# A minibinder against a Hymenobacter Secretin/TonB short N-terminal domain-containing protein

The surface that the binder covered was a broad, mostly helical face of the target, a Secretin/TonB short N-terminal domain-containing protein from Hymenobacter. It took in the N-terminal helix, a central helix and strand, and the C-terminal helices with the loop between them, and it mixed hydrophobic side chains with polar and charged ones.

Target sequence, possibly one domain of the protein: MSTSFLRFLLAASVATVTSLPGIAQTTPTPLHIAAGPLDKALLALSSQTGHPVQFDQRLTTSFRSPNVQGTLLPAQALIQLVQGTGLEAHNEHNTLSVSRVDQSAIELQAATLQAQLGQAVKSQKVTQRTANKLYAELADVRSSVVELAKMQGFVSAAEKASYQRTFAKVQHVLASAK

Starting binder, 78 residues in four helices: MRLYRLARKAEKRGVTDEDLDSYLREIFERMEEFGLSPTEVFERYLERALKAFGEKRFRKRLRIFLRRNRDRYKRLLR

This is the structural model for those sequences.
Amino acid sequence: MSTSFLRFLLAASVATVTSLPGIAQTTPTPLHIAAGPLDKALLALSSQTGHPVQFDQRLTTSFRSPNVQGTLLPAQALIQLVQGTGLEAHNEHNTLSVSRVDQSAIELQAATLQAQLGQAVKSQKVTQRTANKLYAELADVRSSVVELAKMQGFVSAAEKASYQRTFAKVQHVLASAK
Amino acid sequence: MRLYRLARKAEKRGVTDEDLDSYLREIFERMEEFGLSPTEVFERYLERALKAFGEKRFRKRLRIFLRRNRDRYKRLLR
């Protein structure tokens, strides 16, 4: 897909920004946030914009953010600051925040089902061929959620629904093998 | 074969057209929520999605989504 074609399609959808009646607009602000520890960058974002940014300092101090400069909305800057960290940006009711992507539960469930498949093969309740196929599907879930946390910065409800269907399939096979 | 490649193959098999339509809805809602430019939406989300979900299939769903949702964005921007 050509970049120009996609930009044309998106531009046709958002060609002009118009405020809704009776709602105050946030104005892009000149921002100068040096590359460095993410916790310090989030404090700088809050200070320079006057917008509250909620985060766990212990979580964020070990991550690094890029240099962010420009005339930006606070939410735009937040997305840039957390890029590549595996942390998720939130903007709810004009309150900005950062948290972990909820990936650990998905990884744990996938690993648990993989272990159960291994036991089912040892007990001859599931064939090796079936177990190998389902194991690979669970490995895909584990790899996918890690990639999404780092590269996308969130796991969509659609992606979670797809994972849950995989989990349900494996659970059904294991339950039927009893 | 690398684990990443195996993971991407399995991801393709486990994703429905309805999932892709919901994913696109979520991405464009994030664009509005965070004030992202079309370039940022492409670079942060759609470029990866093309690779992950299959370029031909994903481009088809994207075109359909944009056609179906043009009025929604116009109303939100006016």
């Amino acid at each position: 897909m050509s970049t120009s074609f996609l930009r044309f399609l998106l531009a046709a959808s958002v060609a002009t920004v118009t405020s809704l009646p009776g709602i105050a607009q946030t104005t892009p602000t000149p921002l100068h946030i040096a590359a460095g520890p993410l916790d310090k960058a989030l404090l700088a974002l809050s200070s320079q914009t006057g917008h509250p940014v909620q985060f766990d300092q212990r979580l964020t101090t070990s991550f690094r953010s890029p240099n962010v400069q420009g005339t930006l909305l606070p939410a735009q800057a937040l997305i840039q600051l957390v890029q590549g960290t595996g942390l998720e940006a939130h903007n709810e009711h004009n309150t900005l925040s950062v948290s972990r992507v909820d990936q650990s539960a998905i990884e744990l469930q996938a690993a648990t089902l993989q272990a159960q498949l291994g036991q089912a093969v040892k007990s001859q309740k599931v064939t090796q061929r079936t177990a190998n196929k389902l194991y690979a599907e669970l490995a895909d879930v584990r790899s996918s959620v890690v990639e999404l946390a780092k590269m996308q910065g969130f796991v969509s409800a659609a992606e979670k629904a797809s994972y849950q269907r995989t989990f349900a399939k494996v659970q059904h096979v294991l339950a039927s093998a009893k | 074969m690398r684990l990443y490649r195996l993971a991407r193959k399995a991801e393709k098999r486990g994703v429905t057209d309805e999932d892709l339509d919901s994913y696109l809805r979520e991405i464009f809602e994030r664009m509005e929520e965070f004030g992202l430019s079309p370039t940022e939406v492409f670079e942060r989300y759609l470029e990866r999605a093309l690779k992950a979900f299959g370029e031909k299939r994903f481009r088809k769903r994207l075109r359909i989504f944009l056609r179906r949702n043009r009025d929604r964005y116009k109303r939100l921007l006016r």

All structures and binding effects were computed, and none was measured. A script made each candidate by mutating the parent, the best design up to that point.

## 1. Binder positions 41 and 77

Asparagine in place of both Val41 and Leu77 was predicted to make the binder attach far more weakly, and the starting design remained the parent. Val41, in helix 3, had grazed the target's Leu10, while Leu77, in helix 4, had rested on the target's Val17. The candidate could not be placed reliably on the target. Polar amides are poor partners for such hydrophobic side chains, but the two mutations could not be judged separately here.

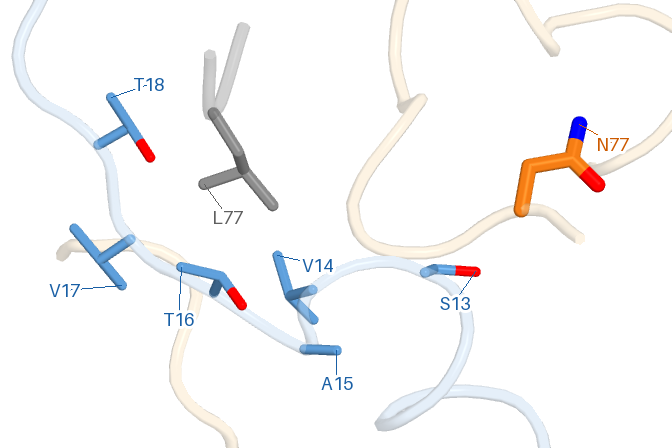
Asparagine in place of Leu77, laid onto the parent's pose near target Ser13 to Thr18, with the old side chain gray, the new one orange and the target's residues blue. These views use one predicted model apiece and draw its polar contacts as dashes; a bond that most other predictions lack is treated as absent in the text.

## 2. Binder position 33

With arginine in place of Glu33, predicted affinity rose, and the candidate became the parent. This helix 2 position kept its backbone hydrogen bond to the target's Asn91, and the longer side chain now also lay against that residue. The added packing may have helped, as may a positive charge near a stretch of target that includes Glu88 and Glu92. The binder also shifted, and its Arg48 lost a salt bridge to the target's Glu159.

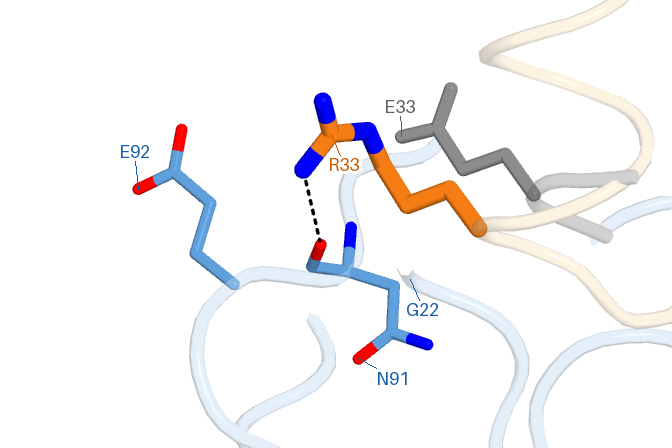
Arginine in place of Glu33, with target Gly22, Asn91 and Glu92.

## 3. Binder position 52

Leucine in place of Ala52 brought a predicted loss and was not kept. The alanine, in helix 3, had made no lasting contact, and the leucine only brushed the target's Leu148 and Glu159. Binder helix 1 even gained contacts with the target's Asp140, Ser144 and Ser162, so the contacts did not explain the result.

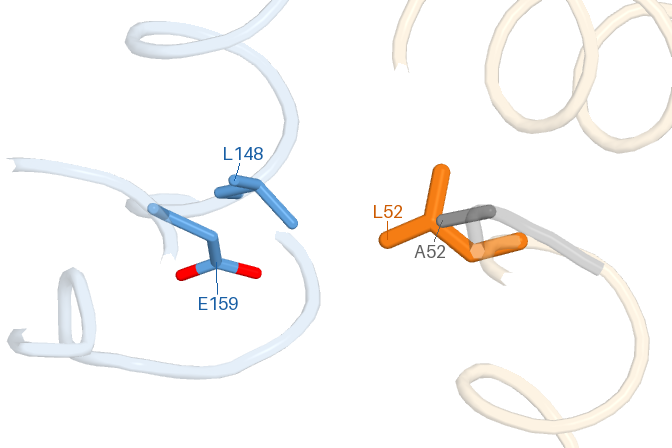
Leucine in place of Ala52, with target Leu148 and Glu159.

## 4. Binder positions 20 and 48

A candidate with isoleucine in place of Leu20 and proline in place of Arg48 was expected to be a much weaker binder, and was dropped. Position 20, in helix 2, had no steady contact with the target before or after. Arg48, in helix 3, had packed against and hydrogen-bonded to the target's Gln152, and proline did neither. The binder moved and picked up contacts through helix 1. Proline can strain a helix and isoleucine can alter packing within the binder, but neither could be singled out as the cause.

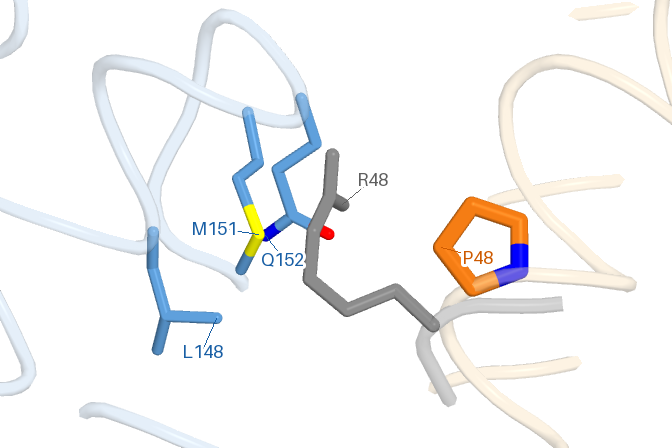
Proline in place of Arg48, with target Leu148, Met151 and Gln152.

## 5. Binder positions 19 and 32

Predicted affinity fell sharply with tyrosine in place of Asp19 and leucine in place of Glu32, both in helix 2, so the parent stood. Asp19 had formed a salt bridge with the target's Arg165, whereas the tyrosine lay on the target's Ala158 and Glu159. Leu32 added only a light touch on the target's Leu20 and Ile23.

In the shifted pose, the binder's Arg13 came close to the like charge of Arg165, and its Ile27 left the target's Phe154. Losing the acidic partner of Arg165 was a plausible cause, though that mutation was not tested alone.

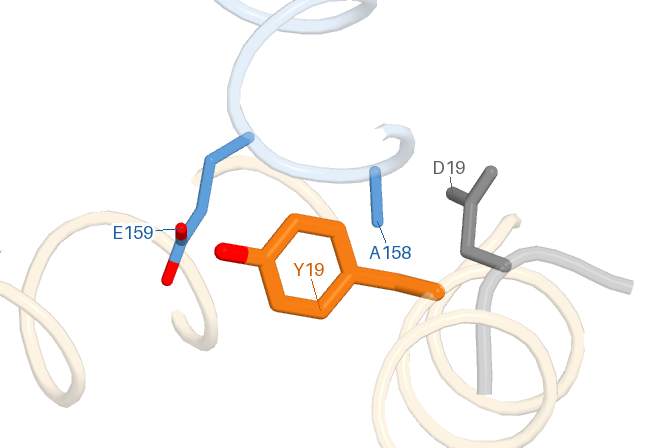
Tyrosine in place of Asp19, with the parent laid onto the new pose beside target Ala158 and Glu159.

## 6. Binder positions 16, 26, 44 and 48

This candidate had aspartate in place of Thr16, histidine in place of Glu26, tyrosine in place of Arg44 and valine in place of Arg48. The set was predicted to be very harmful and was discarded.

Thr16, in a loop, had only skimmed the target's Arg165. Glu26, in helix 2, had lain on the target's Phe154 and Ser156 and hydrogen-bonded to the backbone of its Ala157. In helix 3, Arg44 had engaged the target's Ile79 and Gln83, and Arg48 its Gln152. No dependable pose emerged, and with so much changed the loss could not be traced to one position.

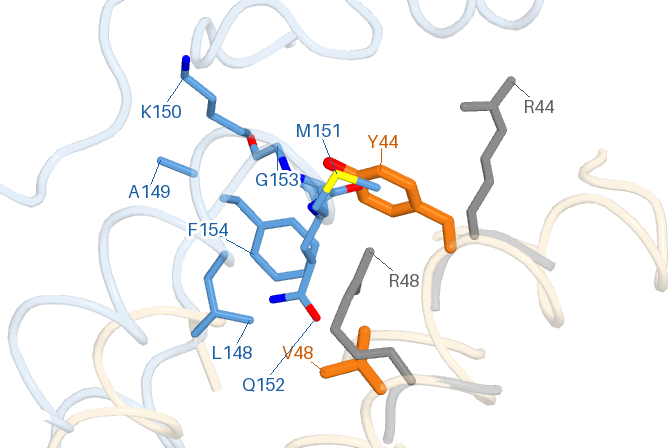
Tyrosine in place of Arg44 and valine in place of Arg48, laid onto the parent's pose near target Leu148 to Phe154.

## 7. Binder positions 9, 12, 25 and 52

The next candidate had serine in place of Lys9, arginine in place of Lys12, lysine in place of Arg25 and isoleucine in place of Ala52. It was predicted to bind more tightly, and all four mutations were carried forward.

Lys9 had scarcely reached the target's Asp140, and Lys12 had made no steady contact. Now Ser9 hydrogen-bonded to Asp140 and Arg12 formed a salt bridge with it, both natural pairings for a carboxylate. As the pose shifted, the binder's Leu3 settled on the target's Met151, and its Leu6 on Ser144 and Met151. Positions 25 and 52 made no lasting contact, so helix 1 seemed the likeliest source of the gain, although no mutation was isolated.

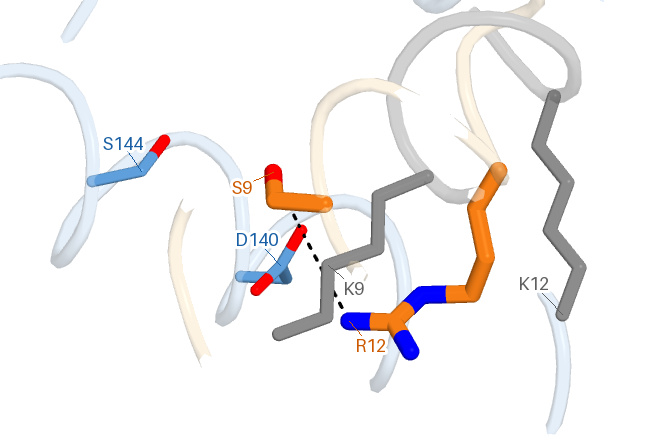
Serine in place of Lys9 and arginine in place of Lys12, with target Asp140 and Ser144.

## 8. Binder positions 34 and 44

Asparagine in place of Phe34, together with glutamate in place of Arg44, gave a large predicted loss and was rejected. The ring of Phe34, at the end of helix 2, had nestled among the target's Ala75, Ile79, Ala89, His90 and Asn91. Asparagine kept the packing on Ala75 and hydrogen-bonded to Asn91, but gave up the rest. Glu44 still hydrogen-bonded to the target's Gln83 but no longer covered Ile79 or Gln80.

The binder shifted, and its Arg30 lost a salt bridge to the target's Glu88. Stripping cover from this largely nonpolar pocket probably mattered, though both mutations had a part in that.

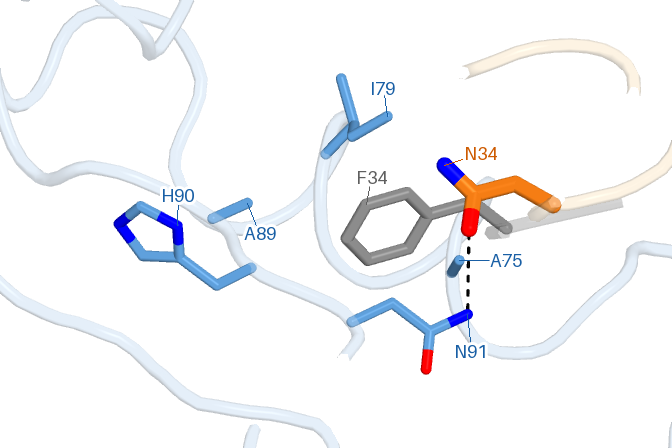
Asparagine in place of Phe34, with target Ala75, Ile79, Ala89, His90 and Asn91.

## 9. Binder positions 1 and 77

Lysine in place of Met1 and asparagine in place of Leu77 were predicted to be harmless together, but offered no advantage and were not kept. The N-terminal methionine had packed on the target's Met151, and lysine let that contact go. Leu77 by now only grazed the target's Ser13, and asparagine similarly grazed Thr16 and Ser19.

Tolerance of Asn77 here pointed toward Val41 as the more sensitive position in candidate 1, although the parent and its pose had since changed.

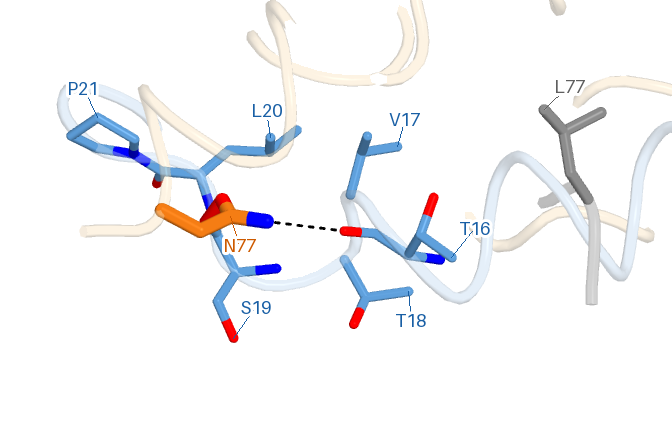
Asparagine in place of Leu77, with the parent laid onto the new pose beside target Thr16 to Pro21.

## 10. Binder position 78

Proline in place of Arg78 left predicted affinity about the same, and the parent was retained. The C-terminal arginine had made only glancing contact with the target's Ala12 and Ser13, and proline made none that lasted. Beyond the end of helix 4, there was presumably little structure for it to disturb.

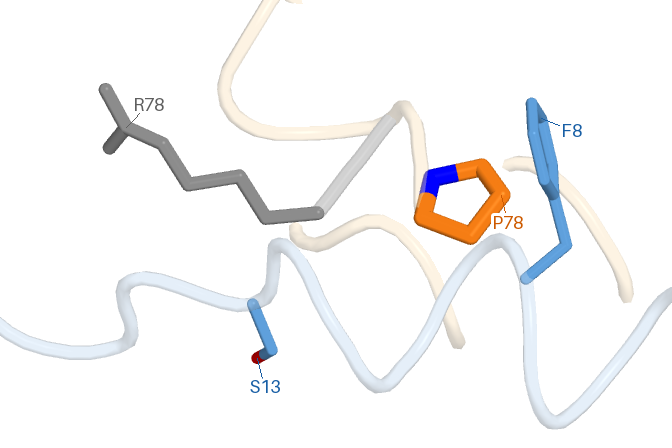
Proline in place of Arg78, with target Phe8 and Ser13.

## 11. Binder position 78

Histidine in place of Arg78 was predicted to be neutral and was not adopted. It too lost the faint contact with the target's Ala12 and Ser13, and the binder's Leu62 came off the target's Leu6. Similar results from such different side chains suggested that this terminus contributed little.

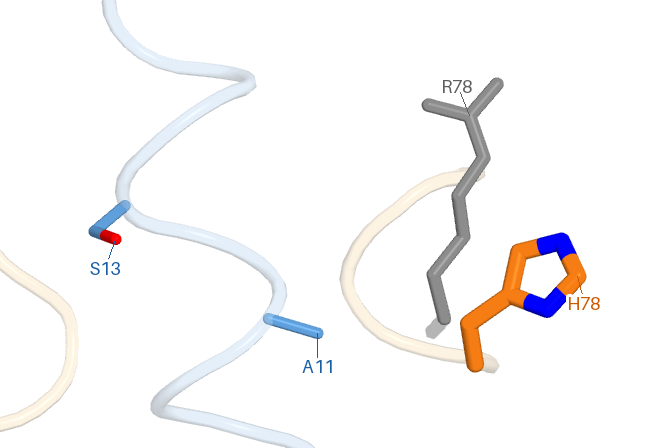
Histidine in place of Arg78, with target Ala11 and Ser13.

## 12. Binder positions 2 and 15

Serine in place of Arg2 and histidine in place of Val15 produced a predicted gain, and this candidate took over as parent. Arg2, at the start of helix 1, had made no steady contact, while serine packed against and hydrogen-bonded to the target's Glu147. Loop position 15 only brushed the target with either side chain.

The binder's Leu6 gained packing on the target's Glu147 and Leu148, and its Arg13 formed a salt bridge with Asp140, while some packing on the target's Arg7, Gln76 and Gln80 was lost. The small serine may have let helix 1 sit closer, but its effect was not separated from that of His15.

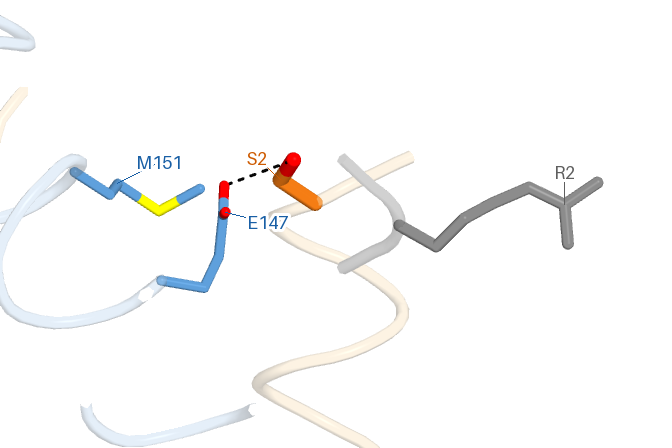
Serine in place of Arg2, with target Glu147 and Met151.

## 13. Binder position 26

With alanine in place of Glu26, the design was expected to be a far weaker binder, and the mutation was discarded. No trustworthy pose was found. The glutamate had lain across the target's Phe154 and Ser156 and hydrogen-bonded to the backbone of Ala157, where a target helix begins.

A carboxylate suits the free backbone NH groups at the start of a helix, and alanine can offer neither that bond nor the same packing. This single mutation suggested that Glu26 was an anchor, which could also account for candidate 6, where histidine replaced it.

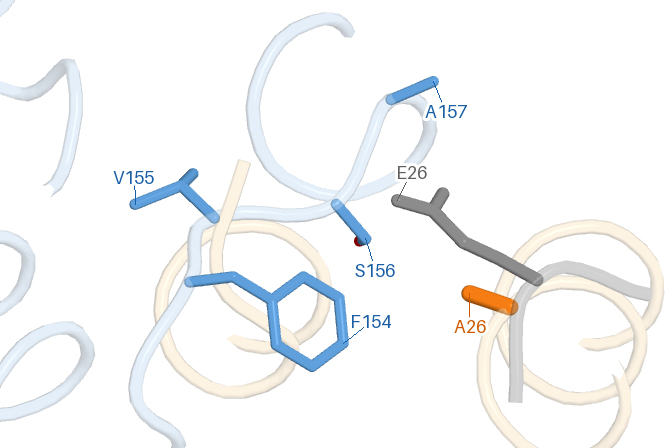
Alanine in place of Glu26, laid onto the parent's pose near target Phe154, Val155, Ser156 and Ala157.

## 14. Binder positions 44 and 48

Leucine in place of Arg44 and proline in place of Arg48 made little difference to predicted affinity, so the parent stayed. The arginines' hydrogen bonds to the target's Gln83 and Gln152 disappeared, as did their packing on Ile79 and Gln152. Instead, Leu44 rested on Gln83, and Pro48 and the binder's Ile52 on the target's Met151.

The new packing may have offset the losses. Neither arginine appeared essential in this parent, so the loss in candidate 4 could not simply be blamed on proline at position 48.

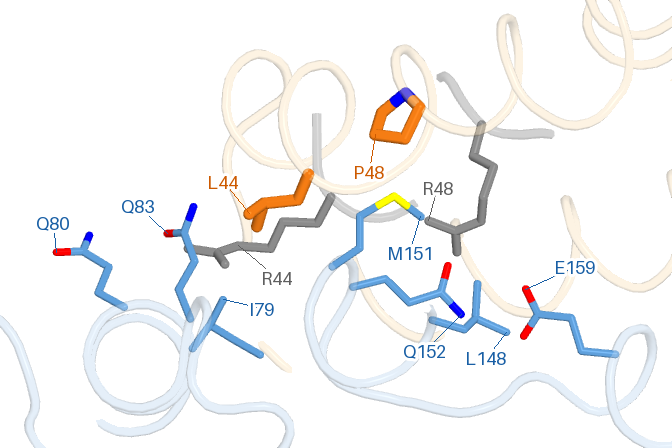
Leucine in place of Arg44 and proline in place of Arg48, with target Ile79, Gln83, Met151 and Gln152.

## 15. Binder position 71

No real change in affinity was predicted for glutamate in place of Asp71, and it was not kept. Neither side chain at this helix 4 position made steady contact with the target, and the charge stayed the same. Minor packing changes elsewhere had no evident net effect.

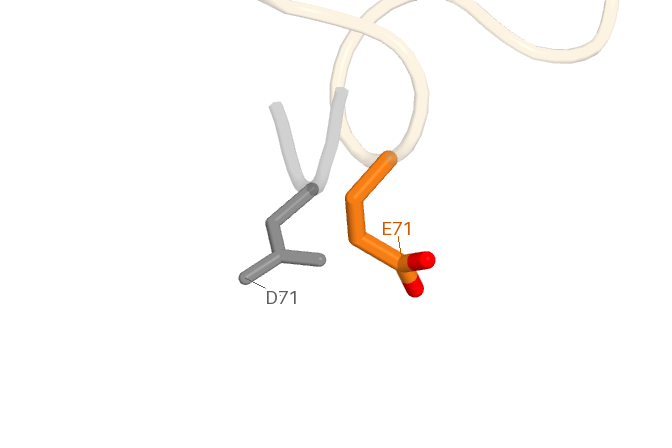
Glutamate in place of Asp71, with no target residue close enough to be drawn.

## The final design and what the target favored

The best design was candidate 12, which had a confidently modelled interface and was predicted to bind far more tightly than the start. It carried Ser2, Ser9, Arg12, His15, Lys25, Arg33 and Ile52.

Final sequence: MSLYRLARSAERRGHTDEDLDSYLKEIFERMERFGLSPTEVFERYLERALKIFGEKRFRKRLRIFLRRNRDRYKRLLR

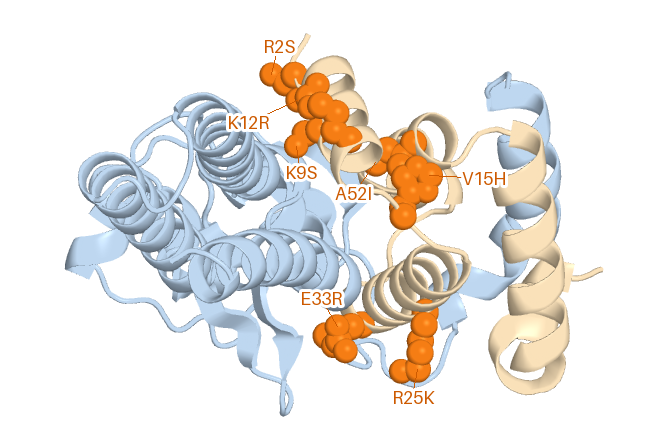
The final complex, with the target pale blue, the binder pale orange and the side chains that differ from the start as orange spheres.

The predictions favored a helix 1 with hydrogen-bond donors and positive charges facing the target's acidic residues: Ser2 and Arg5 for Glu147, and Ser9, Arg12 and Arg13 for Asp140. The binder's Leu3 and Leu6 supplied hydrophobic packing on the target's Met151, with Leu6 also reaching Leu148. These contacts accumulated through grouped mutations, so their individual worth remained uncertain.

In helix 2, the clearest predicted preferences were glutamate at position 26, for the backbone of the target's Ala157, and arginine over glutamate at position 33, beside its Asn91. Paired mutations also argued for an acid at position 19, facing the target's Arg165, and a large hydrophobic side chain at position 34, in the pocket by its Ala75 and Ile79.

Binder positions 1, 71, 77 and 78 tolerated the changes tried on later parents, as did positions 44 and 48 with leucine and proline. The predictions weighed against leucine at position 52, tentatively against polar replacements for Val41 and Phe34 or the removal of Asp19, and most clearly against losing Glu26.